# Nanobody substitutions against S-adenosylmethionine decarboxylase

The target was S-adenosylmethionine decarboxylase from Bacteroidota.

Target sequence: MEHITPQHKSVTAHIYSLRLWIKTIEPEYLKETFDKLLSSTEFHVLNFSEYFFPVQGYTAIWLLAESHLAIHTFPQNGWCYIELSGCNKDKTNLFREQVGLMDFEIKWETPEMTESSPGDS

Starting nanobody, numbered sequentially along the chain: EVQLVESGGGLVQPGGSLRLSCAASGRTDSIGFMAWYRQAPGKGRELVAGINSKGNTVYADSVKGRFTISRDNAKNTLYLQMNSLRPEDTAVYYCAARLRGSTGPNPRNEDSYDYWGQGTLVTVSS

Backbone model:
């Protein structure tokens, strides 16, 4: 930490969330992309689950030490929904930066990551 | 196959400016992300700046506000405008490119880039 910051930040739990859409739906590419993205941002993956729907698309979730990454594709319109949460601000910011540099169209639901804390409500 | 050729390096005084260019040729429609790296004598290569096909950028903290990366997709050319140059900016500057559809998202991971130029030397002498 070395967290010389406003008083409440050092003692409260914080959840940081990102929600976005990306214009790509191929399941193998998505799994490889997010495996590498989680590794490069040092999120610790505990478990992985996925399911292929014949018509409705592909769903996957990475269970992380302190949170999750979830994706769901919509083949009819070509979009993939992404939801990330985590307790680490820096890792979440790196994830946001790196996904934003990938070569696909992005629509941000959360233009900035969302911060949540029971002490700030 | 893609070939990258850097130009625009040279000797400049502190506080001066240079503009680097990187001409891409070959199958340039396959390029998704481009970057400038630099390597000072006796040091490893480090990211200077990167830009994707949509114009989104990333910069090393040491160059923010002084350097500007840009990309002309019609000419297949990457640029680095370097202003307020300092002696610590002295390095060989390399152009690098990553193919579309790559699953290597980290702009700071050298292994994620598929093609590299041979470099152009920038010397900032006091």
């Amino acid at each position: 930490m070395e967290h010389i910051t406003p008083q409440h930040k050092s003692v409260t739990a914080h959840i940081y969330s990102l929600r976005l859409w990306i214009k790509t739906i191929e399941p193998e590419y998505l799994k490889e992309t997010f495996d590498k993205l989680l590794s490069s941002t040092e999120f610790h993956v505990l478990n992985f689950s996925e399911y292929f729907f014949p018509v409705q698309g592909y769903t996957a979730i990475w269970l992380l030490a302190e949170s999750h990454l979830a994706i769901h594709t919509f083949p009819q319109n070509g979009w993939c929904y992404i939801e990330l949460s985590g307790c680490n601000k820096d890792k979440t910011n790196l994830f946001r930066e790196q996904v934003g540099l990938m070569d696909f169209e992005i629509k941000w639901e959360t233009p900035e990551m969302t911060e949540s804390s029971p002490g700030d409500s | 196959e893609v070939q990258l050729v850097e130009s625009g390096g040279g000797l400049v005084q502190p506080g001066g400016s240079l503009r680097l260019s990187c001409a891409a040729s070959g199958r340039t429609d396959s390029i998704g992300f481009m970057a400038w790296y630099r390597q000072a004598p006796g040091k490893g290569r480090e990211l200077v700046a990167g830009i994707n096909s949509k114009g989104n950028t990333v910069y090393a903290d040491s160059v923010k506000g002084r350097f500007t990366i840009s990309r002309d997709n019609a000419k297949n050319t990457l640029y680095l405008q370097m202003n307020s140059l300092r002696p610590e900016d002295t390095a060989v500057y390399y152009c690098a490119a990553r193919l579309r559809g790559s699953t290597g998202p980290n702009p700071r991971n050298e292994d994620s880039y598929d093609y590299w130029g041979q470099g152009t030397l920038v010397t900032v002498s006091s």

Every structure and binding verdict here was computed, not measured.

## Mutant 1

The binder received leucine in place of Lys54 and tyrosine in place of Thr57, both in CDR2. Lys54 had hydrogen-bonded to the backbone of target Phe104, while Thr57 grazed target Leu101.

Predicted binding was about level with the reference (the best design so far), so neither substitution was kept. Leu54 lay against target Asp103 and Phe104, and Tyr57 remained peripheral. Hydrogen bonds gained and lost elsewhere may have balanced out.

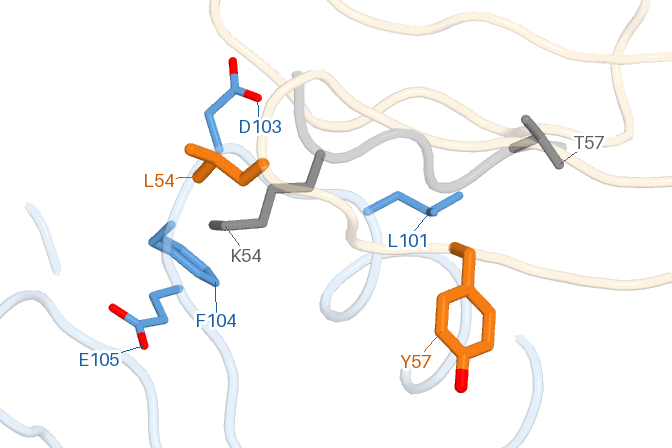
Leucine in place of Lys54 and tyrosine in place of Thr57 (old gray, new orange), with target Leu101, Asp103 and Phe104 in blue. The close-ups each come from a single predicted structure, whose polar contacts are dashed; the description keeps to bonds found in a majority of the models.

## Mutant 2

Leucine in place of Lys54 returned, with proline in place of Thr103. That CDR3 threonine had touched target Tyr29 and Thr33 and hydrogen-bonded to target Lys36.

The pair was predicted to be a wash and was dropped. Pro103 kept only a contact with target Lys36, suggesting that threonine's hydrogen bond was dispensable.

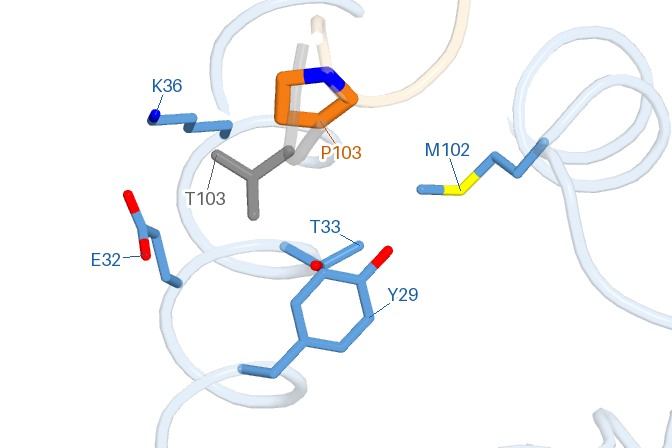
Proline in place of Thr103, with target Tyr29, Thr33 and Lys36.

## Mutant 3

Proline in place of Thr103 came with valine in place of Pro105, which had rested against target Lys36, Leu37 and Met102.

Predicted affinity improved, and this became the reference. Val105 kept those neighbors, while Pro103 met target Glu32. Valine may have preserved hydrophobic packing while freeing the backbone, though it was never tested alone.

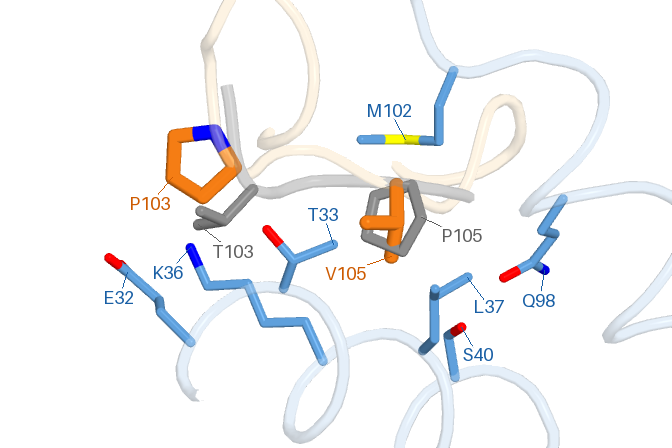
Valine in place of Pro105 and proline in place of Thr103, with target Glu32, Lys36, Leu37 and Met102.

## Mutant 4

This mutant carried asparagine in place of Val58 and glutamate in place of Val105. Val58 had touched target Leu101, and Val105 target Lys36, Leu37 and Met102.

The substitutions sharply decreased predicted affinity, leaving no reliable binding geometry. Both put polar groups against hydrophobic side chains, where shedding water was probably costly.

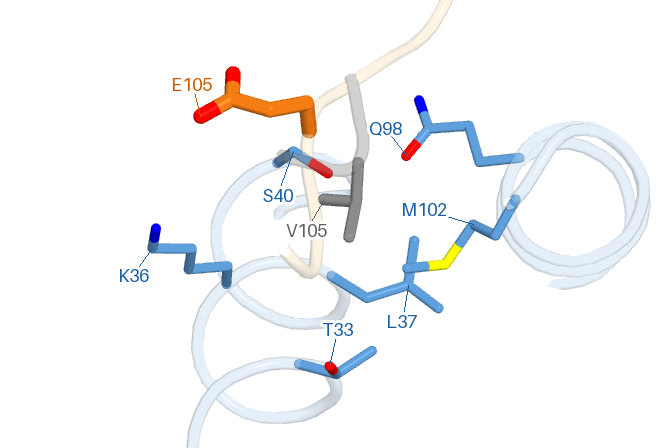
Glutamate in place of Val105, with target Lys36, Leu37 and Met102.

## Mutant 5

Asparagine in place of Val58 was paired with alanine in place of Gly32, a CDR1 residue that had brushed target Asp103.

The computed verdict was greatly reduced binding, with no dependable placement. Asn58 was shared with mutant 4, making the loss of valine against target Leu101 a plausible but unisolated cause.

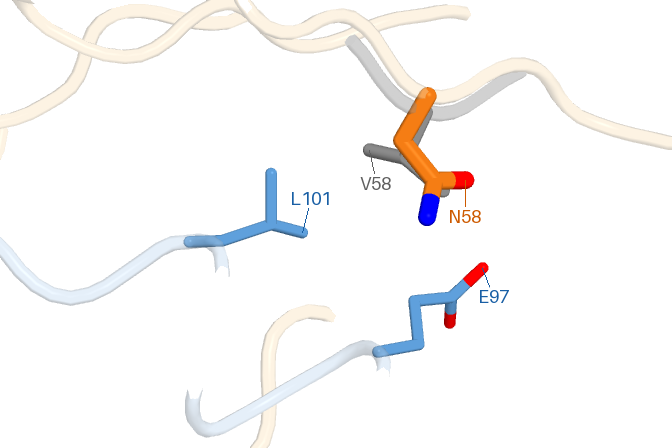
Asparagine in place of Val58, overlaid on the reference pose, with target Glu97 and Leu101.

## Mutant 6

The substitutions were proline in place of Phe33, asparagine in place of Gly101 and glutamine in place of Pro107. Phe33 in CDR1 had touched target Leu101. In CDR3, Gly101 had grazed target Tyr29, and Pro107 had met target Gln98 and Leu101.

When modeled, the complex was stabilized, and this became the reference. The binder shifted: Pro33 touched target Leu101 and Asp103, while Asn101 and Gln107 made little contact. Binder Leu47 reached target Glu97, and binder Asn52 and Ser53 gained hydrogen bonds to target Phe104 and Asp103, respectively, though Lys54 lost its own. Removing the bulky ring may have let CDR2 settle better, but no single substitution could be credited.

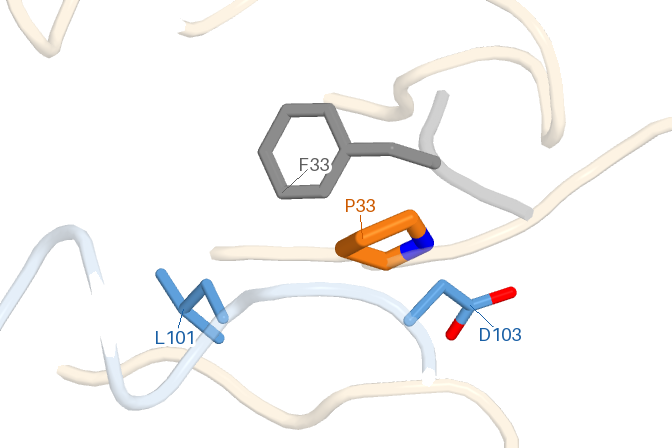
Proline in place of Phe33, with target Leu101 and Asp103.

## Mutant 7

Phenylalanine in place of Pro33 came with threonine in place of Val105. Pro33 had touched target Leu101 and Asp103. Val105 had met target Thr33 and Lys36, its backbone hydrogen-bonding to target Ser40.

Carrying both, the binder was predicted to bind far worse. It shifted again: Phe33 touched only target Leu101, Thr105 made glancing contacts, and the Leu47 and Asn52 gains of mutant 6 vanished. This fitted the idea that the ring opposed that seating, although threonine's polarity could also have mattered.

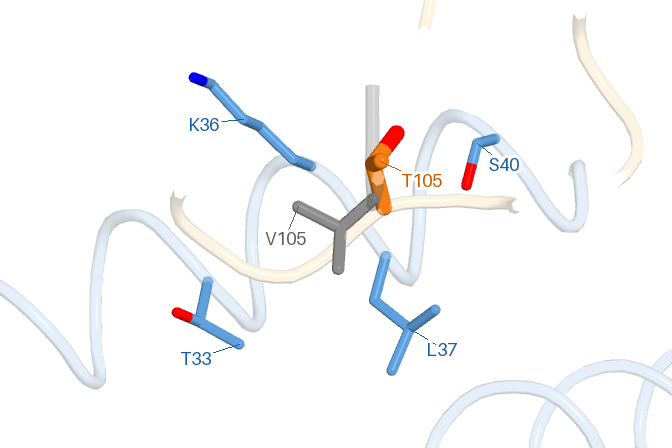
Threonine in place of Val105, with target Thr33, Lys36, Leu37 and Ser40.

## Mutant 8

Tyrosine went in place of both Pro33, beside target Leu101 and Asp103, and CDR3's Asn109, which had leaned on target Gln98.

This was predicted to be a major setback, with no trustworthy complex. An aromatic ring at binder position 33 was again suspect, though Tyr109 could have shared the blame.

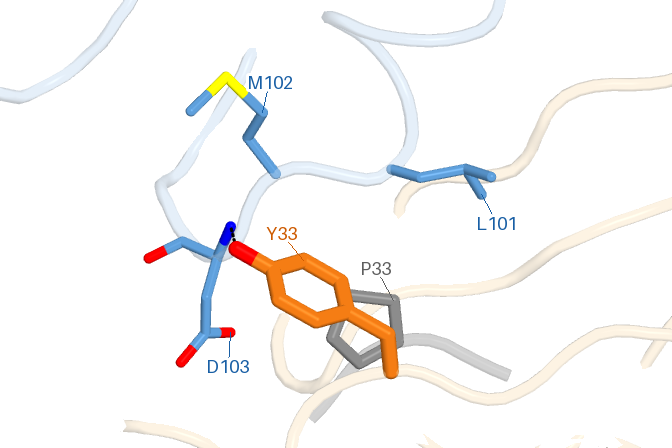
Tyrosine in place of Pro33, with target Leu101, Met102 and Asp103.

## Mutant 9

CDR2 received threonine in place of Asn52, asparagine in place of Ser53 and leucine in place of Lys54. Asn52 had hydrogen-bonded to the target backbone at Met102 and Phe104, and Ser53 to target Asp103. Lys54 had lain along target Phe104 and Glu105.

Predicted affinity fell steeply, and the pose was uncertain. Since Leu54 had been tolerated in the earlier pose, disrupted hydrogen bonding at binder positions 52 and 53 seemed the likelier cause.

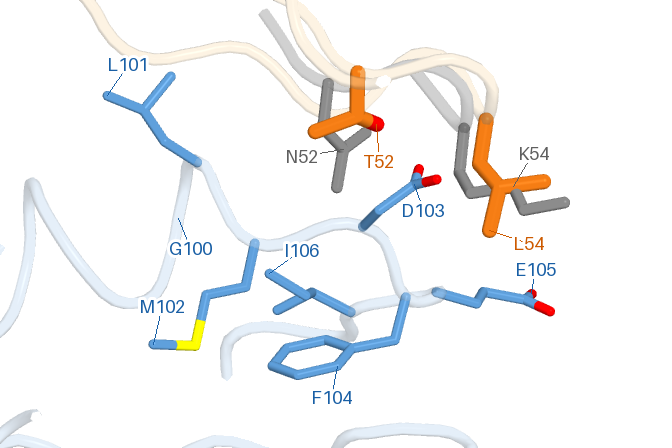
Threonine in place of Asn52 and leucine in place of Lys54, with target Met102 through Glu105.

## Mutant 10

Valine in place of Asn52, the partner of the target backbone, came with tyrosine in place of Arg108, which had skimmed target Gln98 from CDR3.

The change greatly decreased computed affinity, and no clear docking emerged. Valine's side chain cannot hydrogen-bond, so an anchor was probably lost.

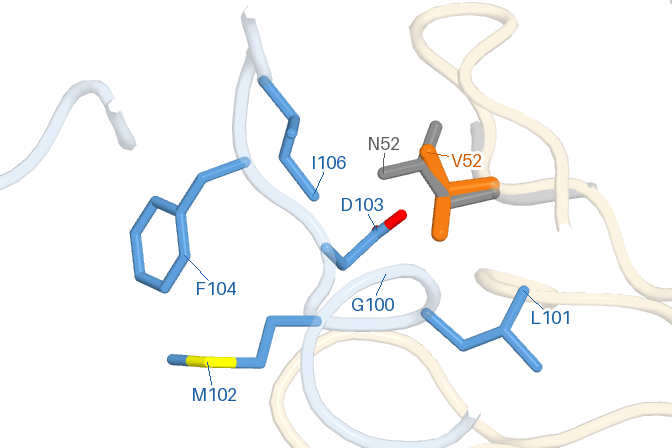
Valine in place of Asn52, overlaid on the reference pose, with target Met102 and Phe104.

## Mutant 11

This combined phenylalanine in place of Asn56, arginine in place of Val58 and aspartate in place of Asn106. Asn56 had hydrogen-bonded to the target's Trp108 and Gly100 backbone. Val58 had touched target Glu97, Gly100 and Leu101, and Asn106 target Lys36.

The predicted verdict was much weaker binding, without a credible pose. Two large side chains probably crowded CDR2, outweighing any attraction the new charges offered.

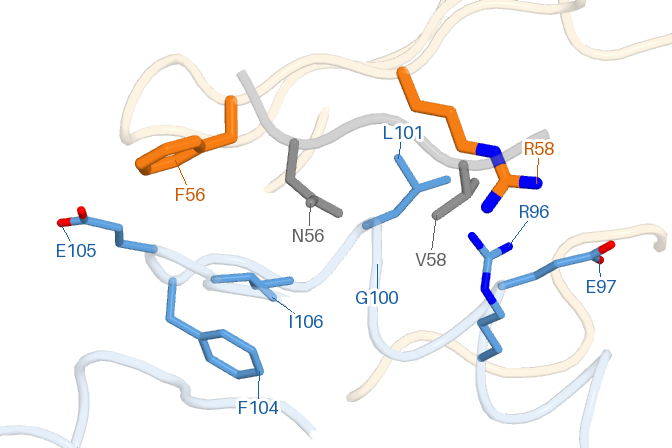
Phenylalanine in place of Asn56 and arginine in place of Val58, with target Glu97, Gly100, Leu101 and Ile106.

## Mutant 12

Serine went in place of Gly32, at the fringe of target Asp103, and tyrosine in place of Val58, which faced the target helix at Glu97, Gly100 and Leu101.

The modeled complex was strongly destabilized, its arrangement unresolved. Tyrosine may have been too large for a spot suited to compact, nonpolar valine, though Ser32 could also have hurt.

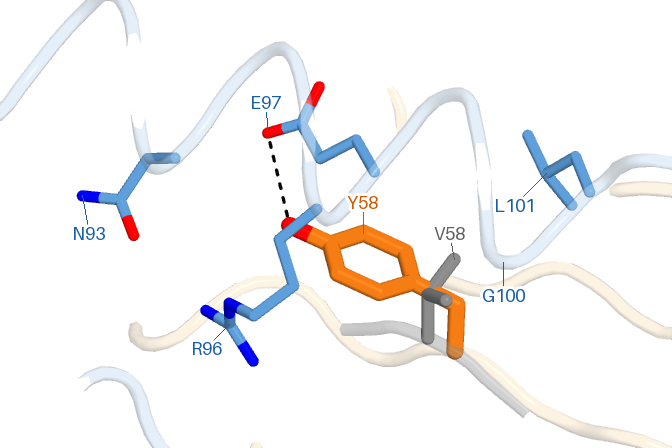
Tyrosine in place of Val58, with target Glu97, Gly100 and Leu101.

## Mutant 13

Serine in place of Gly32 reappeared with serine in place of Asn56, whose amide had linked target Gly100 and Trp108.

With these, the binder's predicted binding was severely impaired. Ser32 hydrogen-bonded to target Asp103, and Ser56 to the backbone of target Ile106. However, both Asn56 bonds disappeared, as did those from binder Ser53's backbone to target Asp103 and from binder Arg98 to target Leu101. The new bonds apparently did not compensate.

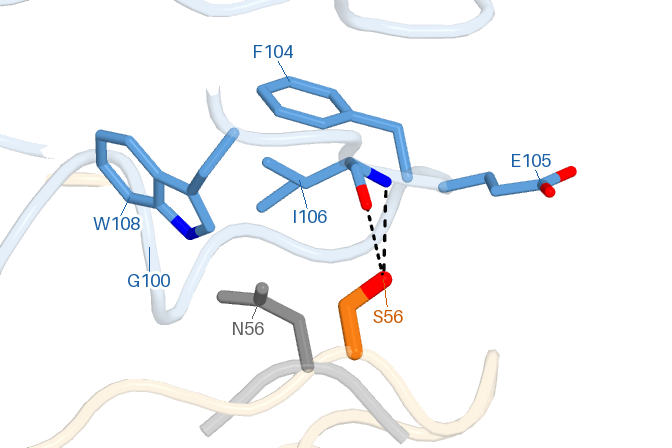
Serine in place of Asn56, with target Gly100, Ile106 and Trp108.

## Mutant 14

Tryptophan in place of Gly50 came with leucine in place of Gln107. Both originals had made only faint contact, Gly50 with target Leu101 and Gln107 with target Ser40 and Gln98.

The prediction was a large setback, with no settled pose to explain it. Possibly glycine had left clearance in CDR2 that tryptophan blocked.

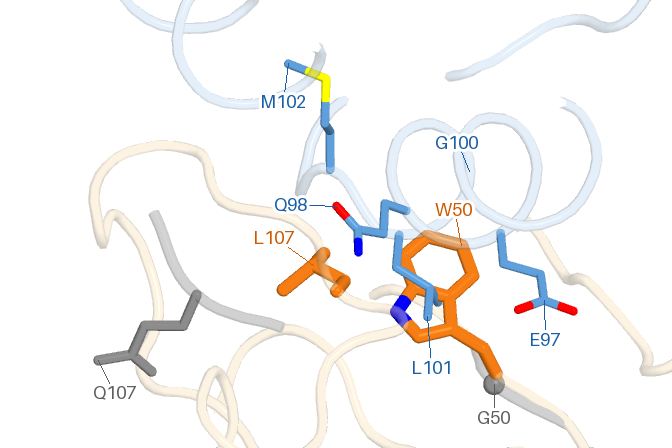
Leucine in place of Gln107 and tryptophan in place of Gly50, overlaid on the reference pose, with target Gln98 and Leu101.

## Mutant 15

CDR3 received threonine in place of Pro103, which by then had no consistent target contact, and asparagine in place of Tyr113, which had grazed target Leu101.

Predicted affinity improved, and this became the reference. Thr103 only brushed target Tyr29, and Asn113 found no lasting partner. Binder Arg98 traded its hydrogen bond to target Leu101 for packing, and Val58 lost touch with target Glu97. These contacts did not explain the gain.

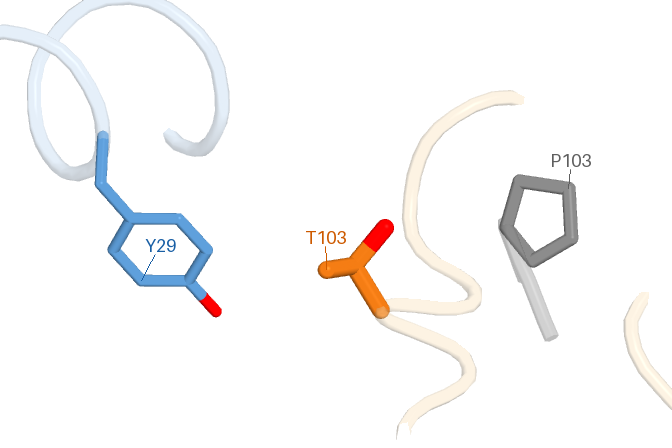
Threonine in place of Pro103, with target Tyr29 and the old binder overlaid on the new pose.

## Mutant 16

CDR2 took tyrosine in place of Gly50, aspartate in place of Asn52 and isoleucine in place of Lys54. The originals had lined target Leu101 through Glu105, with Asn52 bonding to the backbone.

Together they greatly decreased predicted affinity, and the binder could not be placed reliably. Aspartate lacks asparagine's hydrogen-bond donor and may have repelled target Asp103, while Tyr50 may have caused crowding.

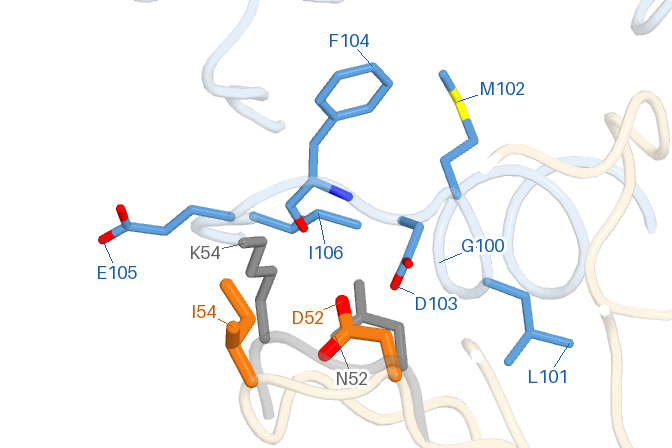
Aspartate in place of Asn52 and isoleucine in place of Lys54, overlaid on the reference pose, with target Met102 through Glu105.

## Mutant 17

Lysine in place of Pro33 accompanied isoleucine in place of Asn56. Pro33 had touched target Asp103, and Asn56 had bonded to target Gly100 and Trp108.

The computed verdict was far weaker binding, with no convincing geometry. Isoleucine could not reproduce the amide's bonds, and lysine may have been too long despite its complementary charge.

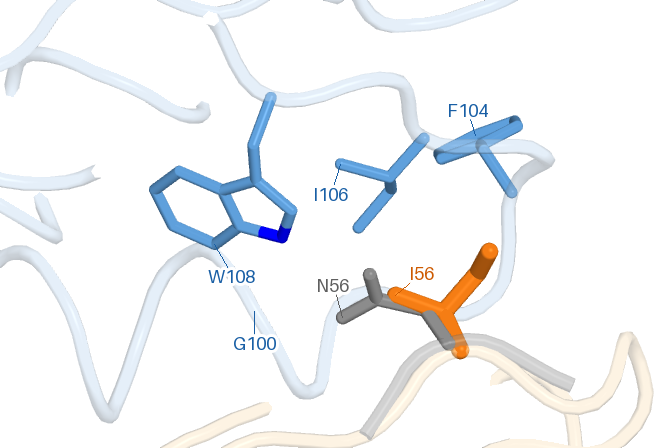
Isoleucine in place of Asn56, overlaid on the reference pose, with target Gly100, Ile106 and Trp108.

## What the predictions favored

Mutant 15 was the best design, predicted to bind far better than the start, with moderate confidence in its interface. It carried Pro33, Asn101, Val105, Gln107 and Asn113, with Thr103 restored.

Final sequence: EVQLVESGGGLVQPGGSLRLSCAASGRTDSIGPMAWYRQAPGKGRELVAGINSKGNTVYADSVKGRFTISRDNAKNTLYLQMNSLRPEDTAVYYCAARLRNSTGVNQRNEDSNDYWGQGTLVTVSS

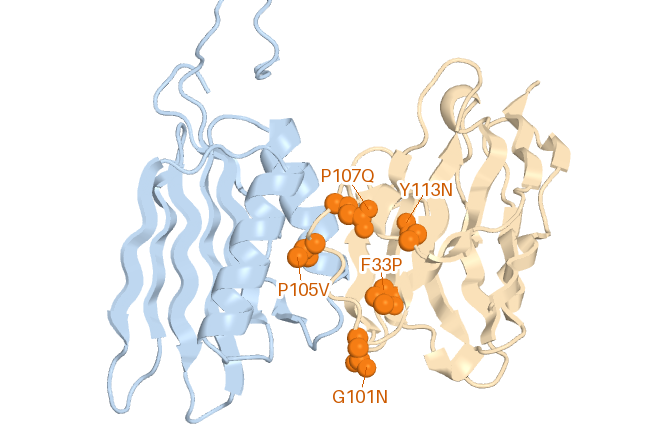
The final complex, with the target pale blue, the binder pale orange and side chains differing from the start as orange spheres.

The predictions favored a CDR2 that hydrogen-bonded along target Gly100 through Trp108, using asparagine at binder positions 52 and 56 and serine at 53. They also favored compact nonpolar side chains: Pro33 beside target Asp103, Val58 against target Leu101, and Val105 against target Thr33 and Leu37. The framework added Leu47 against target Glu97 and salt bridges from Asp61 to target Arg96 and from Lys64 to target Glu112, although Lys64 also sat near the like-charged Arg96.

Because substitutions always came in groups, individual preferences remained inferences. Within that limit, the predictions argued against bulk at binder positions 33, 50 and 58, polar replacements for Val58 or Val105, and giving up Gly32, Asn52 or Asn56.